Mutating a minibinder against a glutaredoxin-related protein

The target was a glutaredoxin-related protein from Pseudomonadota: MTRPLLDQARIHPAALAQISTYHTHLIAEVEAAVAANKVVVVGMGLNPFPAKARKILERNGTPYTYLSYGNYFSSWRPRLALKLWSGWSTFPMIFVNGTLIGGATDLQKLIDSGEFARLLG

The starting design was a minibinder of 64 residues: MSEEERVVQRTYRMLEPEEQREFARAMAGFKRQVKATAKALGRPEEEVFRILLRRVAPDMFEEQ

Predicted structure:
Amino acid sequence: MTRPLLDQARIHPAALAQISTYHTHLIAEVEAAVAANKVVVVGMGLNPFPAKARKILERNGTPYTYLSYGNYFSSWRPRLALKLWSGWSTFPMIFVNGTLIGGATDLQKLIDSGEFARLLG
Amino acid sequence: MSEEERVVQRTYRMLEPEEQREFARAMAGFKRQVKATAKALGRPEEEVFRILLRRVAPDMFEEQ
Repeated sequence: MTRPLLDQARIHPAALAQISTYHTHLIAEVEAAVAANKVVVVGMGLNPFPAKARKILERNGTPYTYLSYGNYFSSWRPRLALKLWSGWSTFPMIFVNGTLIGGATDLQKLIDSGEFARLLG
Repeated sequence: MSEEERVVQRTYRMLEPEEQREFARAMAGFKRQVKATAKALGRPEEEVFRILLRRVAPDMFEEQ
């Protein structure tokens, strides 16, 4: 059983409007990259785990697009917007054909099981 | 050593050498902010470091 996400119908329209405008340019950039590319890695600087995910993809021979937003000491709020948008609380966030698969460890597991190849189509 | 210091050292060690240099520069800048904040608040630098690090760089503490 997983933690439920608050249903959008349970959000007052005024609050939803504020949620919907929080860093919308950044969210639109990520959405565009995800729509245009089979594999997108969304990360941050000075964090070793986005680099780990990229190396896993490189060893697997998989092309990817990398988007990076700040580092531990900058741009905390834009990264919060990404977490709120995706529901994923850590970096990297990895998308395969529009599907969020998780972070570096999740990527490795899917490659090892053969499911990553199926997700690529 | 404190949990905050352990997290910083773990993160540093996992980085490639060029990123280690950049991390050290960013950490130096953060420590200058800690010093100024501690002076303004009249609080020990070590206490302010621990509190501010978690507030400024929460992502560092989520990859345990």

The site on the target offered nonpolar and aromatic surface at Met44, Leu46, Pro48, Phe49, Tyr72, Phe73 and Trp76, along with Thr90 and the positive charges of Arg79 and Lys83. The binder met it with three helices, the loop after the first helix, and a C-terminal tail. All structures and binding outcomes here were computed, with no affinity measurement to back them. Each variant was made from the best design so far, called the parent, and compared with it.

The first variant was Met14Phe+Met60Phe. Met14, in the binder's first helix, lay against the target's Pro48 and Phe49, and Met60, in the tail, against the target's Tyr72. The pair was predicted to bind worse. Phe14 kept only the proline contact, Phe60 additionally reached the target's Phe73, and among other losses the binder's Phe23 came away from Tyr72. Rigid rings may have fitted less easily than flexible methionines, though neither mutation could be blamed alone.

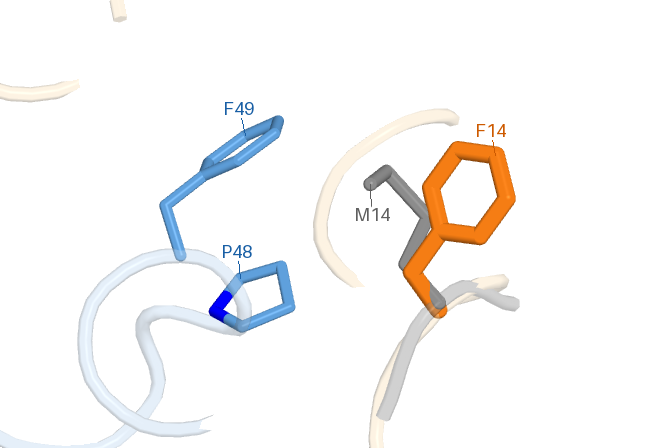
Met14Phe beside the target's Pro48 and Phe49, with the old side chain gray, the new one orange and target residues blue. Dashes in these pictures mark polar contacts in a single prediction; the text goes by what most predictions agree on, which may be fewer bonds.

Next came Thr11Val+Glu63Gly. Thr11, in the first helix, touched the target's Tyr72, while Glu63, in the tail, touched its Phe49 and Thr90. This variant was predicted to bind better and became the parent. Val11 stayed on Tyr72, Gly63 only grazed Thr90, and the binder's Met60 and Gln64 picked up the target's Phe73 and Phe49, respectively. A methyl in place of a hydroxyl may have suited the tyrosine ring, or glycine may have let the tail resettle.

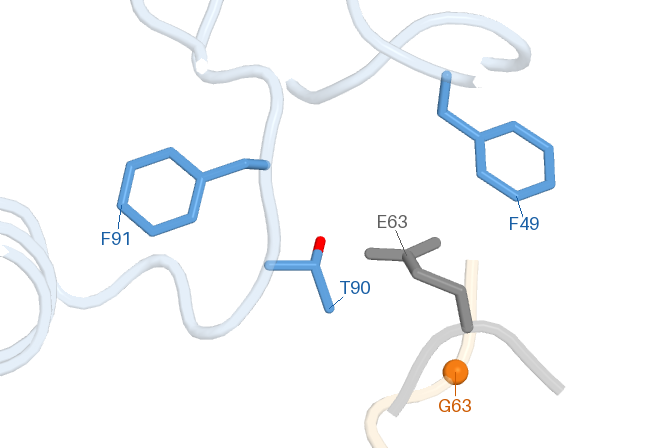
Glu63Gly with the target's Phe49, Thr90 and Phe91.

Glu22Lys+Gly63Glu reversed a charge in the second helix, where Glu22 rested on the target's Leu46, and put glutamate back in place of the glycine near its Thr90. Predicted binding was about the same, so the parent stayed. Lys22 largely left Leu46, while Glu63 hydrogen-bonded to the target's Asn47 and Tyr72 and lay against Phe49 and Tyr72. The new hydrogen bonds brought no net gain, perhaps because they replaced bonds to water.

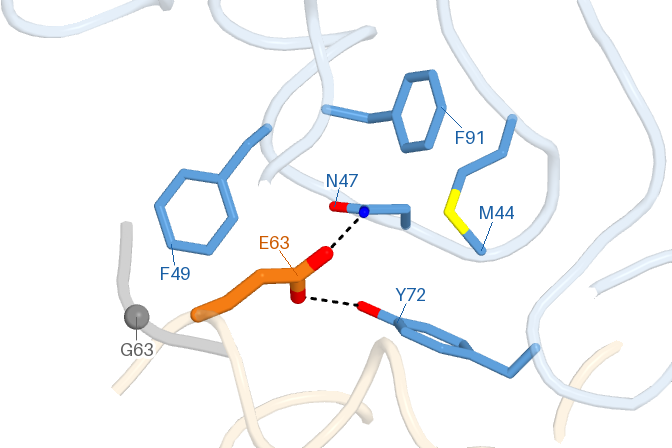
Gly63Glu among the target's Met44, Asn47, Phe49, Tyr72 and Phe91.

Phe23Trp enlarged a ring in the second helix that touched the target's Leu46 and Tyr72. The prediction was for worse binding. Trp23 kept both partners and added the target's Phe73, so the contacts did not explain the decline. Possibly the larger ring fitted only with some strain.

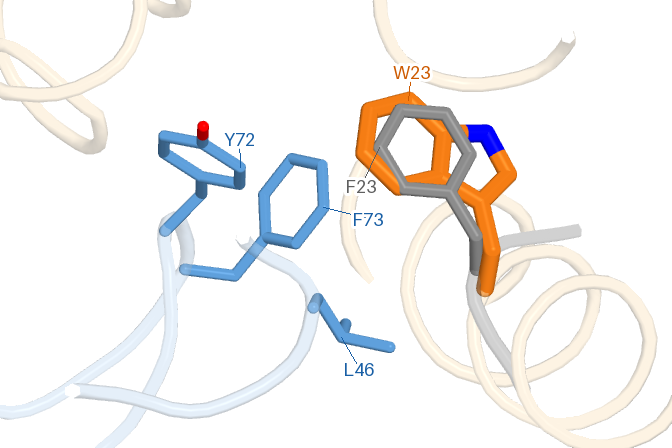
Phe23Trp with the target's Leu46, Tyr72 and Phe73.

Ala57Gly removed a methyl group just after the third helix, where it sat against the target's Tyr72 and Phe73. This variant was predicted to bind far worse. Gly57 merely brushed Tyr72, and the binder's Val56 and Pro58 lost the target's Phe73 and Trp76, although its Phe23 gained Phe73. The likely cost was both the missing methyl and a looser backbone that no longer held its neighbours in place.

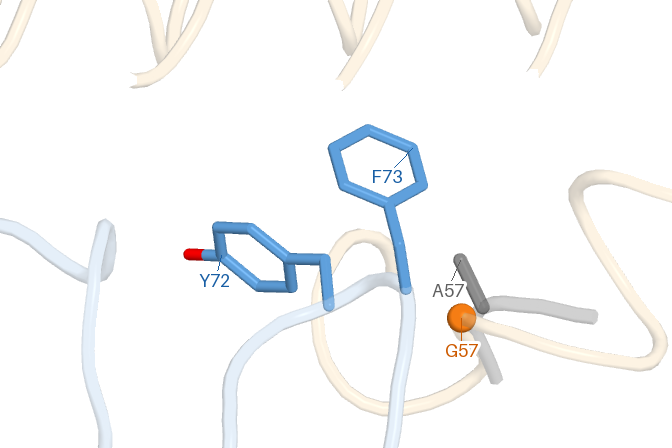
Ala57Gly beside the target's Tyr72 and Phe73.

Gln64Asn shortened the binder's last residue, which leaned on the target's Phe49. Binding was predicted to be worse. Asn64 hovered near Phe49, Trp88, Thr90, Ala104 and other target residues without settling on any, and a salt bridge gained between the binder's Glu62 and the target's Lys83 did not compensate. In this parent, the shorter side chain seemed to give up a contact without finding a replacement.

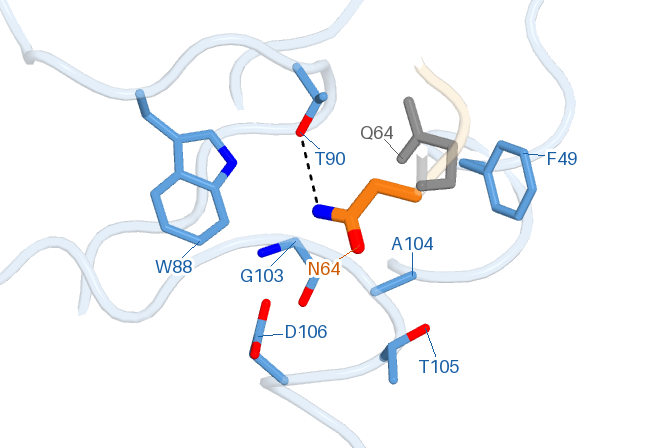
Gln64Asn with the target's Phe49, Trp88, Thr90 and Gly103 through Asp106.

Phe30Asp put a small acid in the second helix, where a ring had met the target's Phe73. It was predicted to bind far worse. The binder could no longer be placed reliably, so there were no new contacts to interpret. Losing aromatic packing and bringing a charge up to a nonpolar ring were both plausible causes.

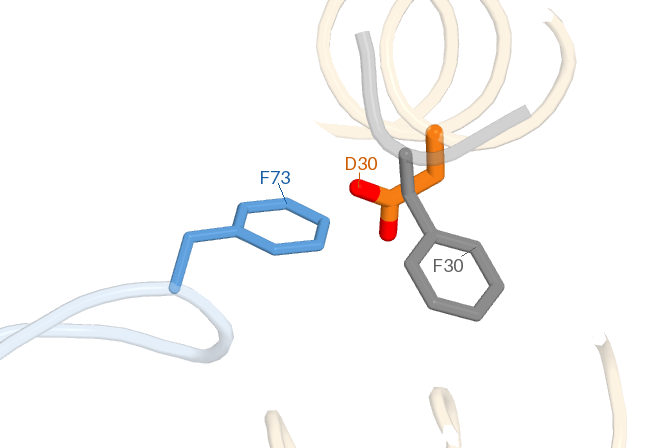
Phe30Asp and the target's Phe73.

Glu19Val changed a residue in the second helix that only skimmed the target's Leu46. The variant was predicted to bind better, and it became the parent, carrying Val11 and Gly63 with it. Val19 now sat against Leu46, while the binder's Leu15 gave up its own contact there. A compact hydrocarbon side chain probably covered that leucine better than a charged one could.

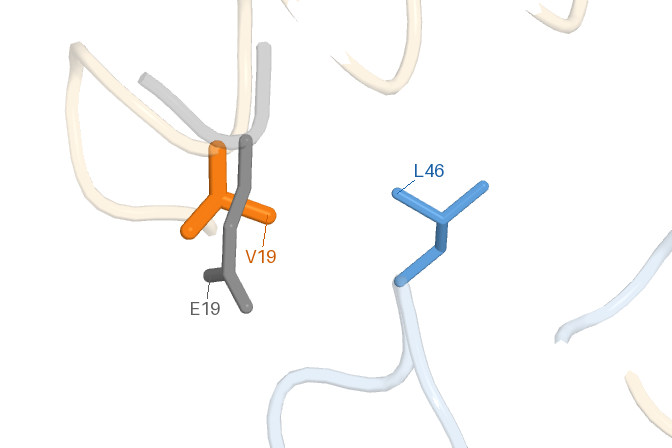
Glu19Val next to the target's Leu46.

Met14Tyr+Val19Ala replaced the methionine on the target's Pro48 and Phe49 and trimmed the valine on its Leu46. Together they were predicted to bind worse. Tyr14 kept both partners, but Ala19 scarcely reached Leu46. The binder's Leu15 returned to that leucine, and its Phe23 lost the target's Tyr72. Thinner cover of Leu46 was a reasonable explanation, though the tyrosine could also have contributed.

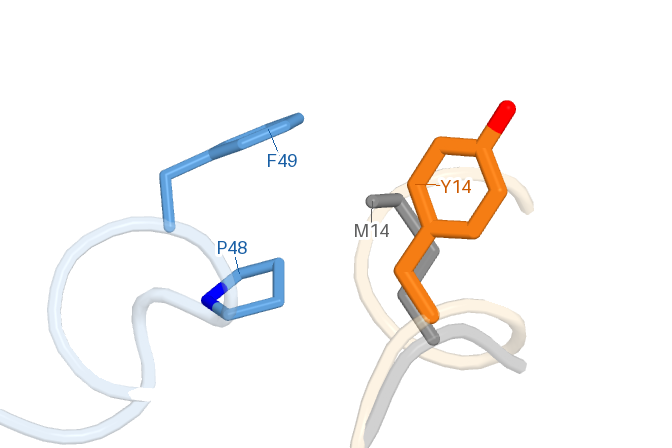
Met14Tyr with the target's Pro48 and Phe49.

Glu22Lys then appeared alone, again replacing the glutamate that rested on the target's Leu46. Predicted binding was essentially unchanged, and the mutation was not kept. Lys22 made only glancing contact with the leucine, which suggested that neither this contact nor the sign of the charge mattered much.

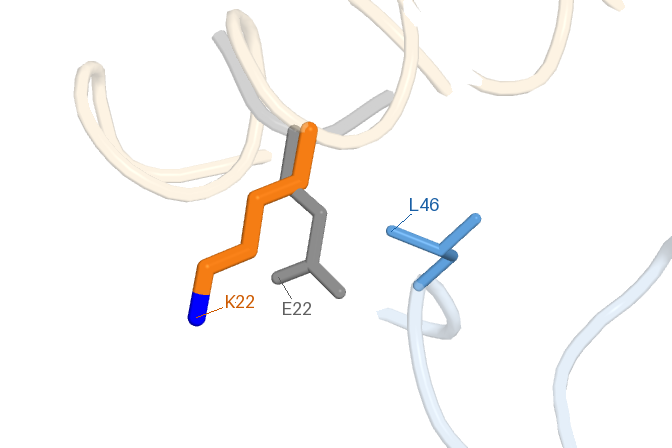
Glu22Lys beside the target's Leu46.

Met60Tyr put a ring in the tail where methionine touched the target's Tyr72 and Phe73. It was predicted to bind far worse. Tyr60 touched the same residues, but the binder's Phe23 shifted from Tyr72 to Phe73, and its Leu15 regained the target's Leu46. Phe23 had also lost Tyr72 in the variant containing Met60Phe, so a ring at position 60 may have crowded this aromatic cluster.

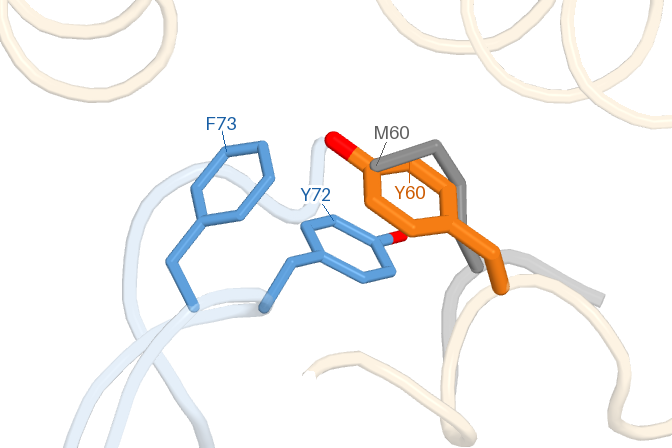
Met60Tyr with the target's Tyr72 and Phe73.

Glu22Lys+Gln64Asn combined two familiar mutations. In this parent, Glu22 touched the target's Leu46, and Gln64 lay on its Phe49 and hydrogen-bonded to its Thr90. The variant was predicted to bind about as well as the parent, which remained in place. Lys22 drew back from Leu46, and the binder's Pro58 lost the target's Trp76. Asn64, however, made a backbone-to-backbone hydrogen bond with the target's Ala104 and further hydrogen bonds to Thr105 and Asp106. These replacements, absent earlier, may explain why asparagine was tolerated this time.

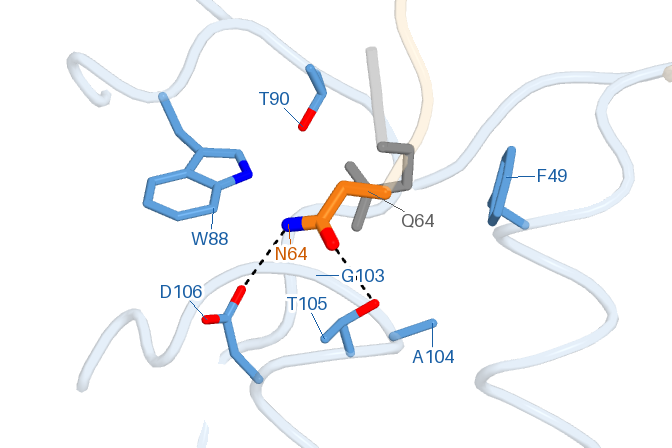
Gln64Asn amid the target's Phe49, Trp88, Thr90 and Gly103 through Asp106.

Val11Ile+Asp59Arg enlarged the valine on the target's Tyr72 and reversed a charge in the tail. Asp59 had touched the target's Met44 and Tyr72 and formed salt bridges with its Arg79 and Lys83. Far worse binding was predicted, and no dependable arrangement of the complex emerged. Repulsion between the new arginine and those positive residues was the likeliest cause, but the isoleucine was not tested separately.

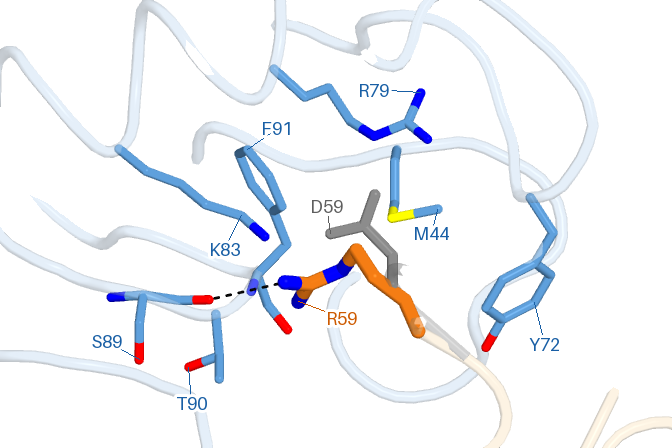
Asp59Arg with target residues including Met44, Tyr72, Arg79 and Lys83.

Arg55Ile altered a residue in the third helix that just brushed the target's Trp76. Predicted binding held steady, and the parent was retained. Ile55 engaged the tryptophan no more than arginine had, so the position probably lay too far out for a nonpolar side chain to help.

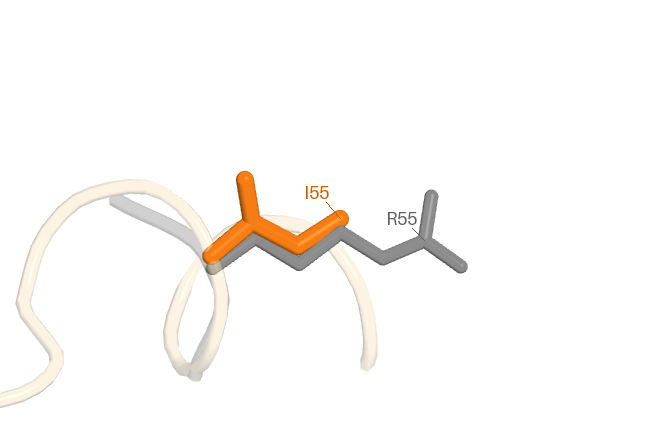
Arg55Ile, with no target residue near enough to be drawn.

Leu15Phe+Val19Arg changed the loop leucine on the target's Pro48 and the valine on its Leu46. This pair was predicted to bind far worse. Phe15 spread across the target's Leu46, Asn47 and Pro48, while Arg19 hardly met Leu46. The binder's Phe23 also lost Leu46, and its Glu16 lost a salt bridge to the target's Lys55. Added bulk, added charge or both may have disturbed the fit around the target's leucine.

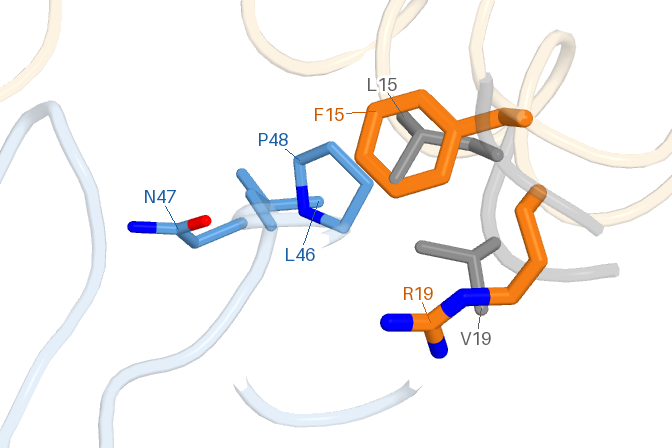
Leu15Phe+Val19Arg beside the target's Leu46, Asn47 and Pro48.

Leu15Phe+Glu22Val made the same change at the target's Pro48, together with one at the glutamate on its Leu46. It too was predicted to bind far worse. Phe15 again spanned the target's Leu46 through Pro48, and Val22 touched Leu46, but the binder's Val19 lost that contact. A salt bridge from the binder's Glu62 to the target's Lys83 brought no rescue. Suspicion fell on the shared phenylalanine, which may have displaced its neighbours, although it was never tried alone.

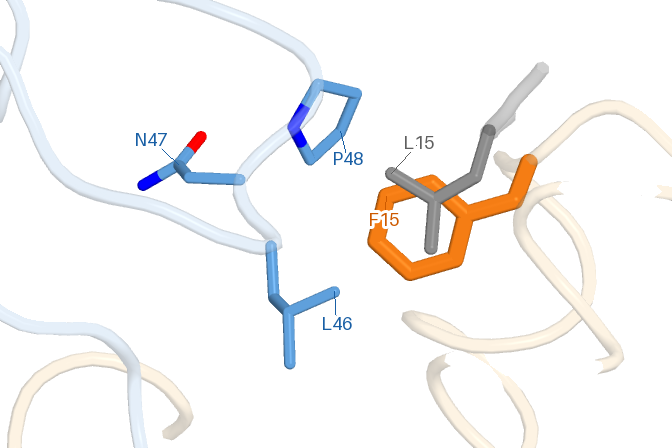
Leu15Phe with the target's Leu46, Asn47 and Pro48.

Glu16Ala removed the loop carboxylate that paired with the target's Lys55. There was no appreciable change in predicted binding, and the parent stayed. Ala16 had no lasting contact with the target. The salt bridge was apparently worth little, as is common for charge pairs exposed to water.

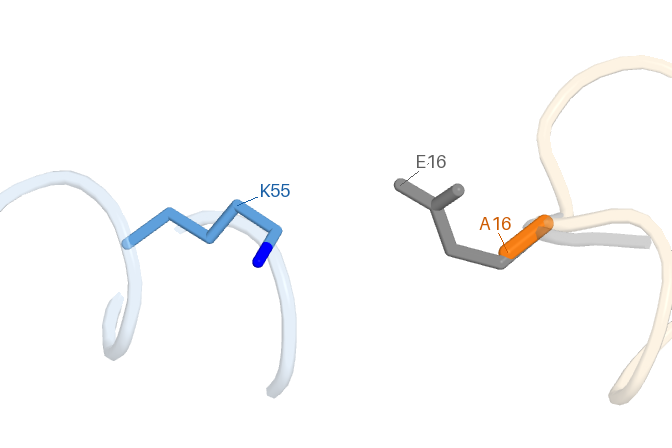
Glu16Ala and the target's Lys55.

Glu16Trp+Gln64Tyr put rings in place of that same glutamate and of the glutamine on the target's Phe49 and Thr90. The variant was predicted to bind far worse. Trp16 lay along the target's Lys55, Tyr64 touched Phe49 and Thr90 without the hydrogen bond, and the binder's Glu62 also reached Thr90. Since the salt bridge had seemed dispensable, the lost hydrogen bond or the bulk of either ring was a more likely cause.

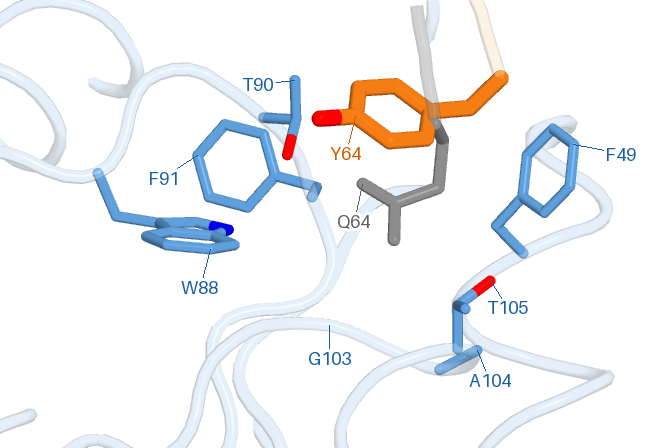
Gln64Tyr with target residues including Phe49, Trp88, Thr90 and Phe91.

Leu15Trp+Asp59Trp replaced the leucine on the target's Pro48 and the aspartate that bridged to its Arg79 and Lys83. Binding was predicted to be far worse, and the binder's position became uncertain. Tryptophan could not have kept the salt bridges and may have been too large at either site, but the two effects could not be separated.

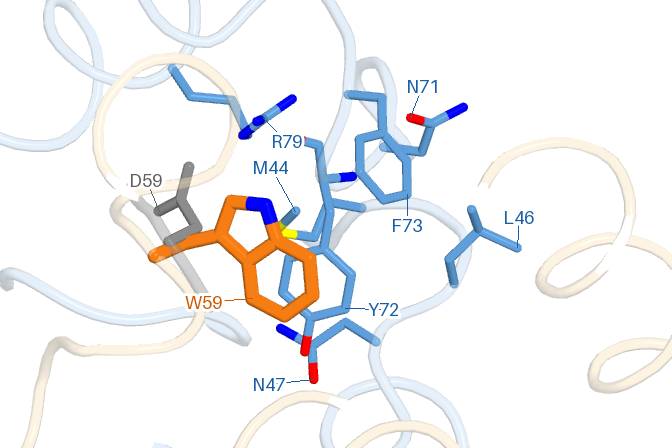
Asp59Trp, laid onto the earlier design's pose, with target residues including Met44, Tyr72, Phe73 and Arg79.

The best design overall was therefore Thr11Val+Glu19Val+Glu63Gly, which had a confidently modelled interface and was predicted to bind far better than the start: MSEEERVVQRVYRMLEPEVQREFARAMAGFKRQVKATAKALGRPEEEVFRILLRRVAPDMFEGQ

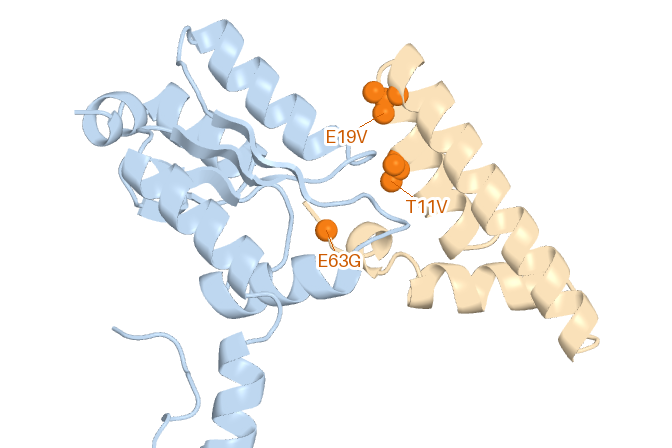
The final complex, with the target pale blue, the binder pale orange and the side chains that differ from the start as orange spheres.

So what did this target want from a binder? The predictions favored close nonpolar cover of its Tyr72 and Phe73, supplied by the binder's Val11, Phe23, Ala26, Met27, Phe30, Val56, Ala57 and Met60, with Pro58 on the target's Trp76. Single mutations supported phenylalanine at 23 and 30, alanine at 57 and methionine at 60. Over the target's Leu46, Pro48 and Phe49, the favored binder residues were Met14, Leu15 and Val19, the last being the only gain traced to one mutation. In the tail, the predictions favored Asp59 facing the target's Arg79 and Lys83, and an amide at 64 able to find a partner. Binder positions 16, 22 and 55 tolerated alanine, lysine and isoleucine, respectively.

The predictions argued against glycine at 57, an acid at 30, tryptophan at 23 and tyrosine at 60. On the less direct evidence of paired mutations, they also disfavored rings at 14, 15, 16 and 64, alanine or arginine at 19, and loss of the acid at 59. Larger side chains often touched more of the target while their neighbours lost hold, and the predictions preferred those just large enough to fit.